The target is a DUF3489 domain-containing protein from Erythrobacteraceae.

Target sequence: MTKTKEKKLNSSKANAKRKTKASIVEGLLAREDGASLDAIGKSTGWQTHSSRAFLTGLRKKGCELVRYKDGQGASIYKLTSRNVDEGTS

Starting nanobody, numbered sequentially along the chain: QVQLVESGGGLVQTGGSLRLSCAASGRTSSLNAMGWFRQAPGKEREFVSSILLRNGMTFYANSVKGRFTISRDNAKNTVYLQMNSLKAEDTAVYYCAASELPSLDIESPEPYAYWGQGTQVTVSS

Backbone model:
């Protein structure tokens, strides 16, 4: 059981702020106003389809998300509970 | 299962206020969201407001934001809709709805498995 701790962390998608894009998006989703796919894309550099796939993945992992529309018809997503159990069954 | 009973509807003048209540009974521990939809004559049922029962987060249709407030009591089995600055276009039958789903499209009626009988709200000049 070899521990190559911090040396491997720099290969795990670290950015200048030391936040993962997933963490950034989860923070946006937790805000009072939630997040649109556009806002997710602007914060991460993801294409719209990647942002949508991320949200689907969160739901499949058991995170609780709600969706609603703003006045222009854009979908807004809001995280209401992080995964109760992200492990395997 | 779960039964929902609305109350508080009635006739009110434009600019007035009403407070709707929705009491849930039965196996309410499985509920994750409760909210309000409305249906005016000749229109489809539309979303008004909803609240998540676990954390108290609230959601509003743009047409009522700033005028309506959804809330719940501490027991989490009753929700209220305070309707202020009422307009003629708010005239509708208001339905309480509840969902057991942990993730849902808040504004779509499909996730809501339980519905009340409705209460009439009429806003006149």
């Amino acid at each position: 059981m070899t521990k190559t701790k911090e040396k491997k962390l720099n290969s795990s998608k670290a950015n200048a702020k030391r936040k993962t894009k997933a963490s950034i998006v989860e923070g946006l989703l937790a805000r009072e106003d939630g997040a649109s796919l556009d806002a997710i894309g602007k914060s991460t550099g993801w294409q719209t389809h990647s942002s949508r796939a991320f949200l689907t993945g969160l739901r499949k992992k058991g995170c609780e998300l709600v969706r609603y529309k703003d006045g222009q018809g854009a979908s807004i997503y809001k995280l209401t509970s992080r995964n109760v159990d992200e492990g395997t069954s | 299962q779960v039964q929902l009973v609305e109350s508080g509807g009635g006739l009110v003048q434009t600019g007035g206020s009403l407070r709707l209540s929705c009491a849930a009974s039965g196996r309410t521990s499985s509920l994750n969201a409760m909210g309000w939809f409305r249906q005016a004559p000749g229109k489809e049922r539309e979303f008004v407001s909803s609240i998540l029962l676990r954390n108290g987060m609230t959601f509003y249709a743009n047409s009522v934001k700033g005028r309506f407030t959804i809330s719940r009591d501490n027991a989490k089995n009753t929700v209220y809709l305070q309707m202020n600055s009422l307009k003629a276009e708010d005239t509708a039958v208001y339905y309480c709805a509840a969902s057991e789903l942990p993730s849902l499209d808040i504004e779509s009626p499909e996730p809501y498995a339980y519905w009340g009988q409705g209460t009439q709200v009429t806003v006149s000049s």

All structures and outcomes here are computed predictions, plausible but never checked by measurement.

Q: With the starting nanobody as the reference, what does p.Asn55Thr/p.Pro102Phe/p.Asp105Tyr do?

A: The modelled interaction gets weaker. In the reference, Asn55 in CDR2 hydrogen-bonds to the backbone of target Thr80. In CDR3, Pro102 rests against target Glu64 and Asp105 forms a salt bridge with target Arg67. Tyrosine cannot supply that charge, but the candidate has no dependable placement on the target, and no single substitution can be blamed.

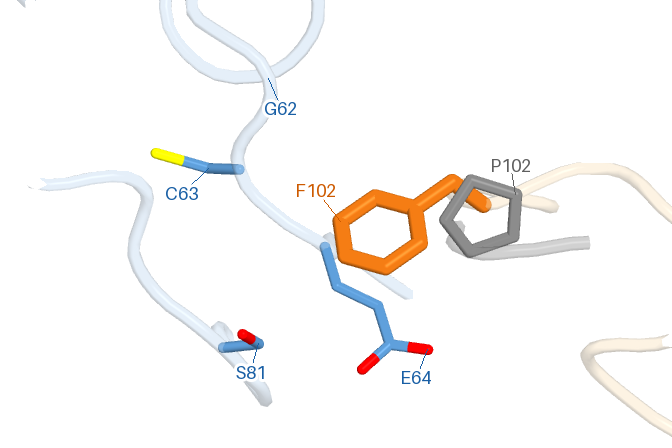
The p.Pro102Phe site near target Gly62, Cys63, Glu64 and Ser81, with the old side chain gray, the new one orange and target residues blue. Here and below, any dashes link polar atoms that lie close in one sampled model; a bond that most other predictions lack is treated as absent in the text.

Q: How does p.Met57Lys, in CDR2, fare?

A: It weakens the modelled interaction. The binder's Met57 lies against target Lys78 and Thr80, whereas the lysine version cannot be positioned reliably. A positive charge beside the target's own lysine probably causes repulsion.

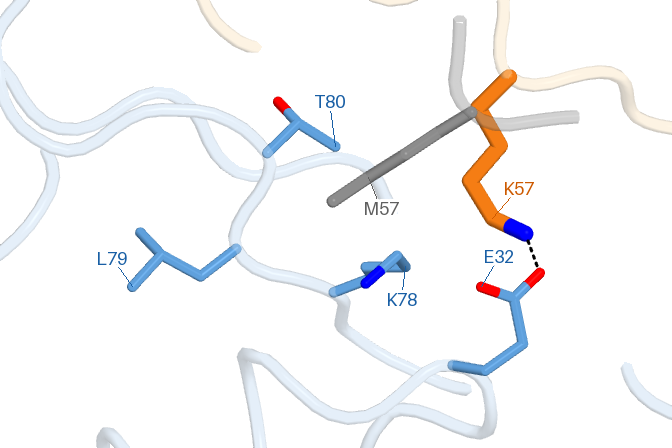
The p.Met57Lys substitution with target Lys78, Leu79 and Thr80.

Q: What comes of p.Pro102Glu/p.Asp105Glu in CDR3?

A: A weaker modelled interaction results, with an uncertain binding geometry. Glutamate at binder position 102 would put an acid beside target Glu64. At 105 it keeps the charge that pairs with target Arg67 but lengthens the side chain. Either could be responsible.

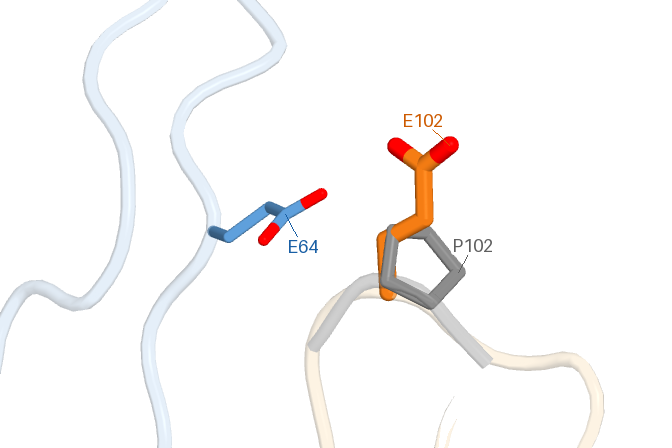
The p.Pro102Glu substitution beside target Glu64.

Q: What happens with p.Leu52Asp in CDR2?

A: The modelled interaction becomes much weaker. The binder's Leu52 nestles against target Val66 and Thr80, and with aspartate no convincing complex emerges. Covering a nonpolar patch with a charged group likely strips away its water without offering a partner in return.

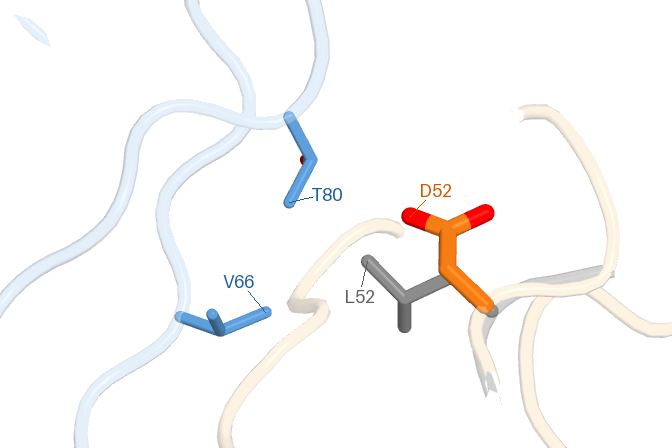
The p.Leu52Asp substitution overlaid on the reference pose, with target Val66 and Thr80.

Q: How does the CDR3 candidate p.Ser103Leu compare?

A: Its modelled interaction is weaker. The binder's Ser103 fits against target Arg59 and Leu65 and hydrogen-bonds to the backbone of target Cys63 and Leu65. Leucine is bulkier and has no hydroxyl, and either difference may explain why this candidate finds no clear fit.

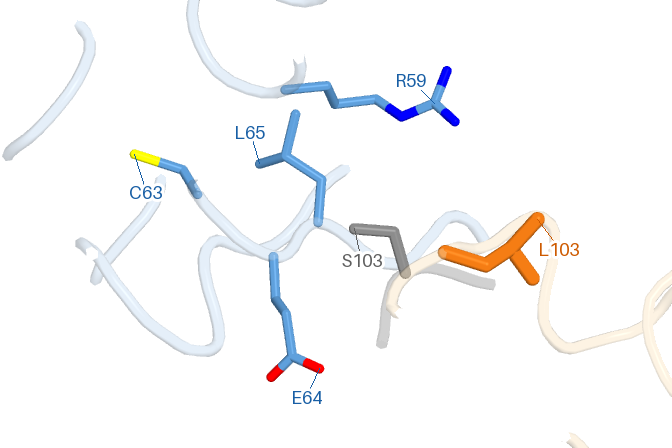
The p.Ser103Leu substitution among target Arg59, Cys63, Glu64 and Leu65.

Q: What is the effect of p.Asp105Gln alone?

A: The modelled interaction is about unchanged. Glutamine still lies along target Arg67, trading the salt bridge for a hydrogen bond, and the binder's Ile106 gains contact with target Tyr68. A neutral polar partner seems adequate in this setting. With no clear gain, the starting design remains the reference.

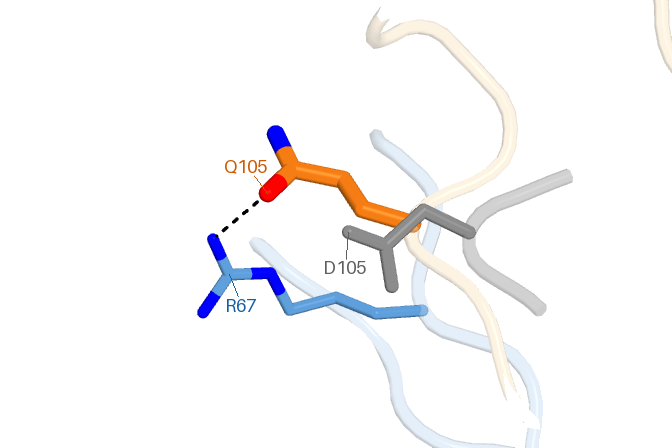
The p.Asp105Gln substitution next to target Arg67.

Q: What about p.Ala33Pro/p.Met57Asp/p.Ile106Leu, spread across all three CDRs?

A: The modelled interaction gets stronger, and this candidate becomes the reference. Binder Asp57 forms a salt bridge with target Lys78, where methionine only rested against the surface. Leu106 keeps isoleucine's contact with target Val66 and its backbone hydrogen bond to target Arg67. Binder position 33 has no lasting target contact as alanine or proline. The new charge pair is an appealing explanation, given how lysine fared at 57, but its contribution is not isolated.

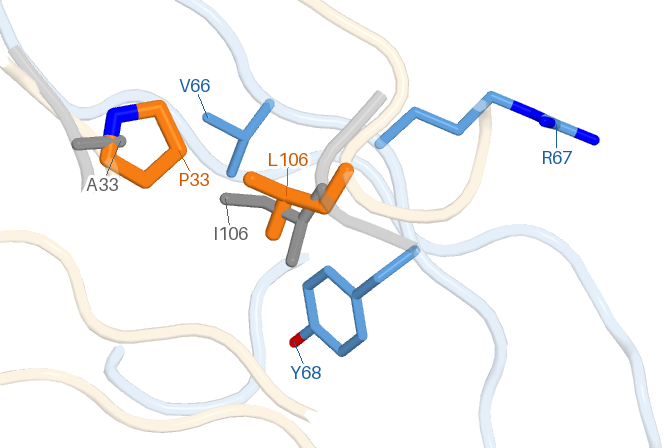
The p.Ile106Leu and p.Ala33Pro substitutions, with target Val66, Arg67 and Tyr68.

Q: On this new reference, what does p.Asp105Gly do?

A: It makes the modelled interaction far weaker, leaving the binder's position unresolved. Glycine removes the side chain that lies along target Arg67 and pairs with its charge. It may also loosen a stretch of CDR3 whose backbone bonds to the target.

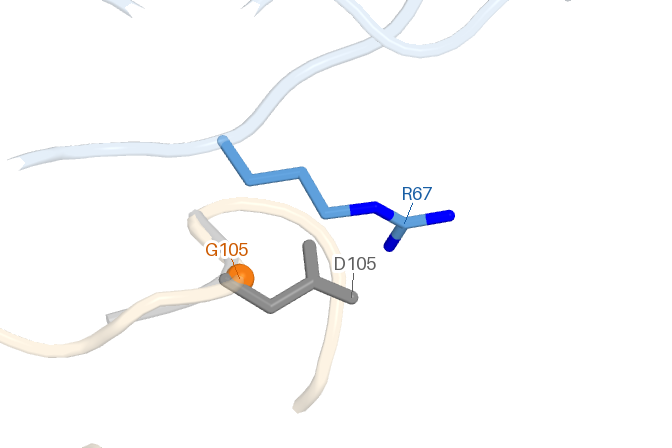
The p.Asp105Gly substitution overlaid on the reference pose, with target Arg67.

Q: And p.Asp105Gln, applied to the same reference?

A: This time the modelled interaction weakens sharply. The salt bridge to target Arg67 is again given up, but now no reliable complex shows a hydrogen bond replacing it. The contacts do not explain the difference. A substitution tolerated in one sequence evidently needs retesting in another.

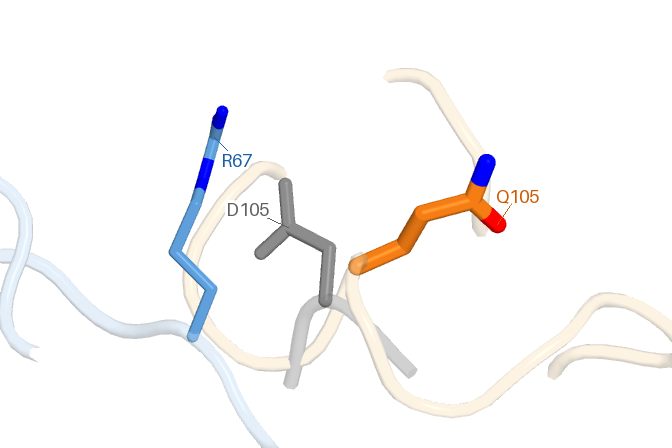
The p.Asp105Gln substitution with target Arg67.

Q: How does p.Pro102Arg/p.Leu104Glu/p.Asp105His turn out?

A: The modelled interaction is much weaker, with no settled pose. Arginine might seem a match for target Glu64, but histidine gives up the negative charge facing target Arg67. The binder's Leu104 makes backbone hydrogen bonds to target Leu65 and Arg67, as in paired β-strands. Glutamate could make them too, though only if the loop holds its shape. The three effects cannot be separated.

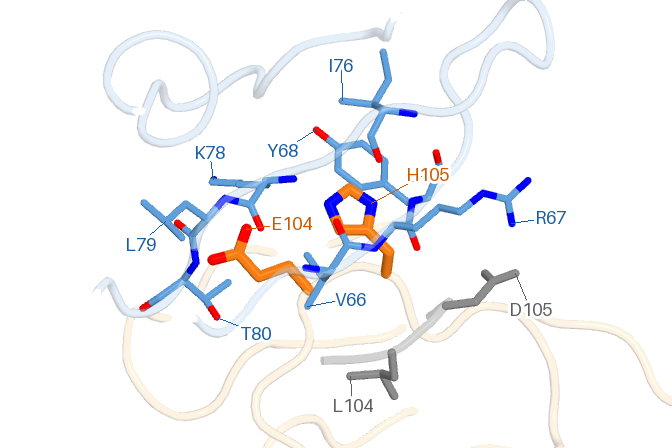
The p.Leu104Glu and p.Asp105His substitutions overlaid on the reference pose, near target Val66, Arg67 and Tyr68.

Q: What follows from p.Phe59Ile/p.Ser103Tyr/p.Leu106Glu?

A: A far weaker modelled interaction follows, and the docking is uncertain. The binder loses the Phe59 ring in CDR2, which leans on target Tyr68 and Lys78. It also puts a large ring where Ser103 approaches the backbone of target Leu65, and a charge where Leu106 covers target Val66. Each is a plausible liability.

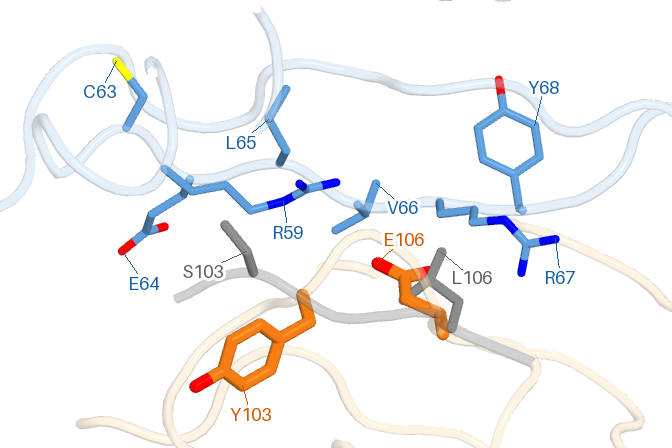
The p.Ser103Tyr and p.Leu106Glu substitutions overlaid on the reference pose, with target Arg59 and Cys63 through Tyr68.

Q: What does p.Asn32Phe, in CDR1, bring?

A: It strengthens the modelled interaction and is carried into the reference. The binder's Asn32 has no consistent target contact, while phenylalanine reaches target Glu64 and Val66. Elsewhere, binder Arg54 now lies against target Glu64, and binder Pro102 exchanges its contact with that residue for a backbone hydrogen bond to target Leu65. This lone substitution earns the credit, probably because the ring fills unused space along the target strand.

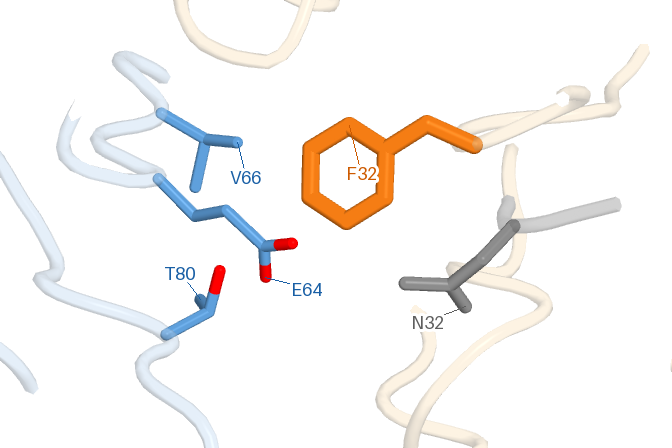
The p.Asn32Phe substitution with target Glu64, Val66 and Thr80.

Q: How does p.Asn55Val/p.Pro102Val compare with that reference?

A: The modelled interaction grows stronger, so both valines join the reference. Binder Val102 keeps the backbone bond to target Leu65 and adds contact with target Glu64. Valine favors extended strands, which may suit this spot. Binder Asn55 by now only grazes target Thr80, and Val55 merely brushes that residue and target Glu64.

The binder's Arg54 also gains a hydrogen bond to the backbone of target Thr80, while its Phe32, Leu52 and Ser103 lose their close fit against target Val66, Thr80 and Leu65, respectively. With such mixed shifts, neither valine can be credited alone.

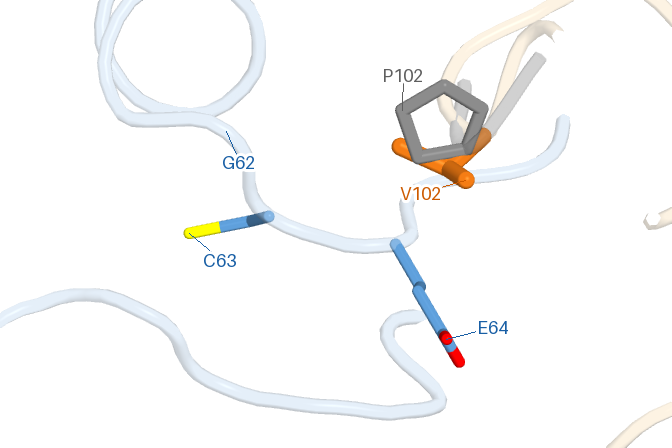
The p.Pro102Val substitution near target Gly62, Cys63 and Glu64.

Q: What is the result of p.Phe59Ala/p.Ser103Ala/p.Leu104Lys?

A: The modelled interaction gets much weaker, and no trustworthy arrangement appears. The alanines remove the binder's ring against target Tyr68 and its hydroxyl near the backbone of target Leu65. Lysine adds positive charge to the segment that pairs with target Leu65 and Arg67, possibly an unwelcome neighbor for the arginine. Any of these could matter.

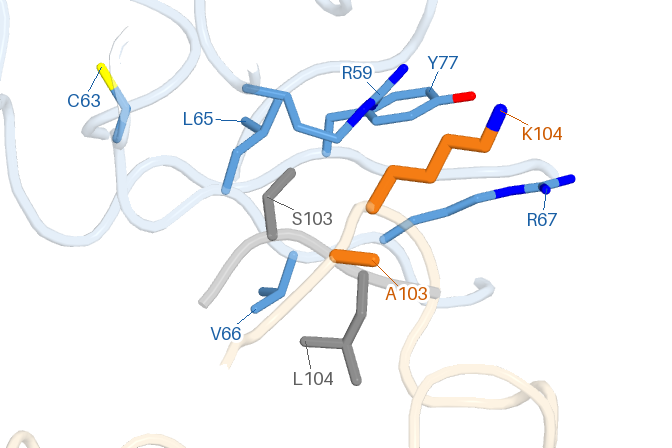
The p.Leu104Lys and p.Ser103Ala substitutions overlaid on the reference pose, near target Arg59, Leu65, Arg67 and Tyr77.

Q: Where does p.Phe59Val/p.Asp105Gln/p.Glu107Val lead?

A: It leads to a far weaker modelled interaction with no definite pose. In the reference, binder Glu107 in CDR3 lies against target Tyr68 and Lys69 and hydrogen-bonds to the Lys69 backbone. Valine has no polar side chain to offer there. The candidate also gives up the binder's Phe59 ring and the salt bridge to target Arg67, so the cause remains open.

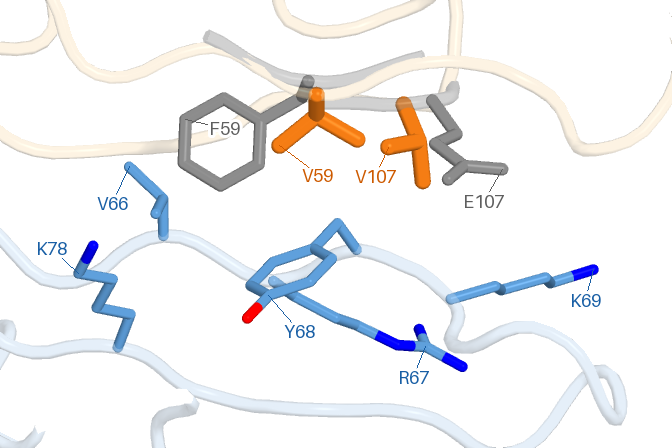
The p.Glu107Val and p.Phe59Val substitutions overlaid on the reference pose, near target Arg67, Tyr68, Lys69 and Lys78.

Q: What does p.Phe32Thr/p.Leu52Asp/p.Leu106Phe do?

A: It greatly weakens the modelled interaction, and the binder cannot be placed with assurance. Binder Leu52 and Leu106 both touch target Val66, which would now face a charge and a bulkier ring. Threonine removes the binder's ring against target Glu64. Aspartate at 52, already costly alone in the starting design, might suffice to explain this.

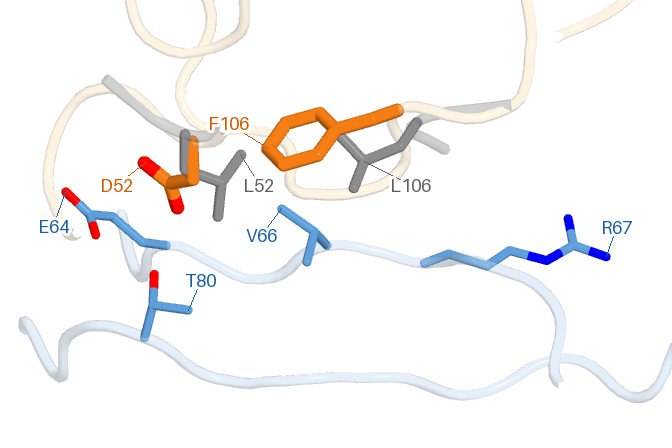
The p.Leu106Phe and p.Leu52Asp substitutions overlaid on the reference pose, with target Glu64, Val66, Arg67 and Thr80.

Q: How does p.Phe32Glu/p.Leu106Ala fare?

A: Much weaker is the verdict on its modelled interaction, and its orientation is doubtful. Binder Glu32 would bring negative charge toward target Glu64, where phenylalanine sits comfortably. Ala106 could keep the backbone bond to target Arg67 but would cover less of target Val66. Repulsion, lost nonpolar contact or both may be at work.

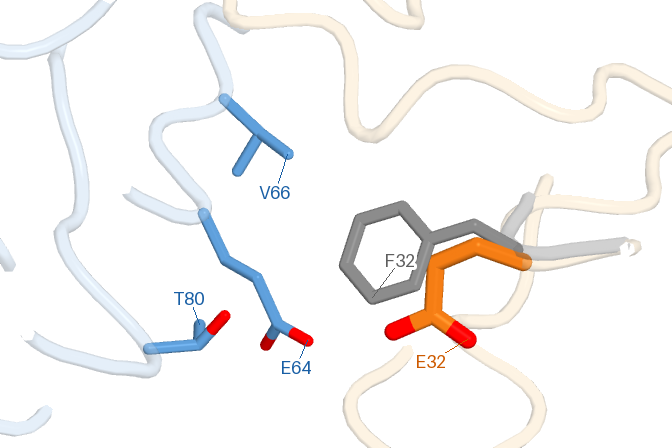
The p.Phe32Glu substitution overlaid on the reference pose, with target Glu64, Val66 and Thr80.

Q: What comes of p.Phe32Thr/p.Glu107Phe?

A: The modelled interaction ends up far weaker, without a dependable complex. Threonine is probably too short to replace the binder's ring against target Glu64. Phenylalanine at binder position 107 might lie against target Tyr68, but its side chain cannot hydrogen-bond to the backbone of target Lys69. Their separate costs are unknown.

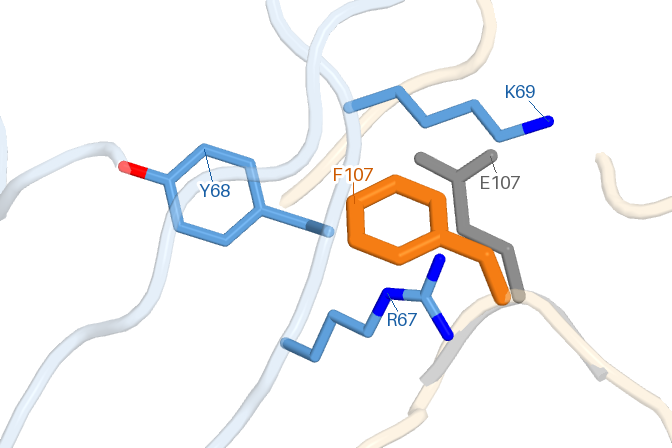
The p.Glu107Phe substitution overlaid on the reference pose, with target Arg67, Tyr68 and Lys69.

The best design overall carries p.Asn32Phe/p.Ala33Pro/p.Asn55Val/p.Met57Asp/p.Pro102Val/p.Ile106Leu. Its modelled interaction is much stronger than the starting nanobody's, and its interface is predicted with confidence.

Final sequence: QVQLVESGGGLVQTGGSLRLSCAASGRTSSLFPMGWFRQAPGKEREFVSSILLRVGDTFYANSVKGRFTISRDNAKNTVYLQMNSLKAEDTAVYYCAASELVSLDLESPEPYAYWGQGTQVTVSS

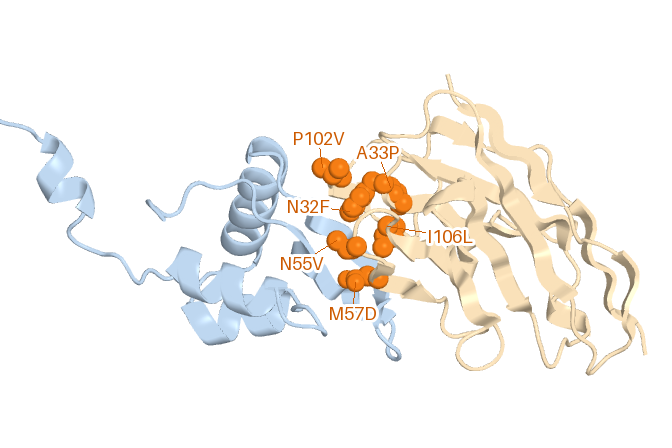
The final complex, with the target pale blue, the binder pale orange and side chains that differ from the start as orange spheres.

Against this target, the predictions favor a CDR3 that runs alongside the exposed strand from Glu64 to Lys69, with the backbone of binder Val102, Leu104 and Leu106 bonding to target Leu65 and Arg67. Small, polar Ser103 suits the space by target Arg59 and Leu65. Nonpolar side chains line the strand: binder Leu52 and Leu106 on target Val66, Phe32 and Val102 against target Glu64, and Phe59 on target Tyr68.

Around these, the predictions favor matched charges, with binder Arg54 facing target Glu64, Asp57 facing target Lys78 and Asp105 facing target Arg67. Polar side chains complete the edge, where binder Glu107 bonds to the backbone of target Lys69 and framework Asn62 to that of target Asp70 and Gly71.

The clearest things to avoid, each predicted from a lone substitution, are an acid at binder position 52, a positive charge at 57, nonpolar bulk at 103, and glycine or, in some settings, glutamine at 105. Replacing the binder's Phe32, Phe59, Leu104 or Glu107 also looks risky, though that evidence comes only from combined substitutions.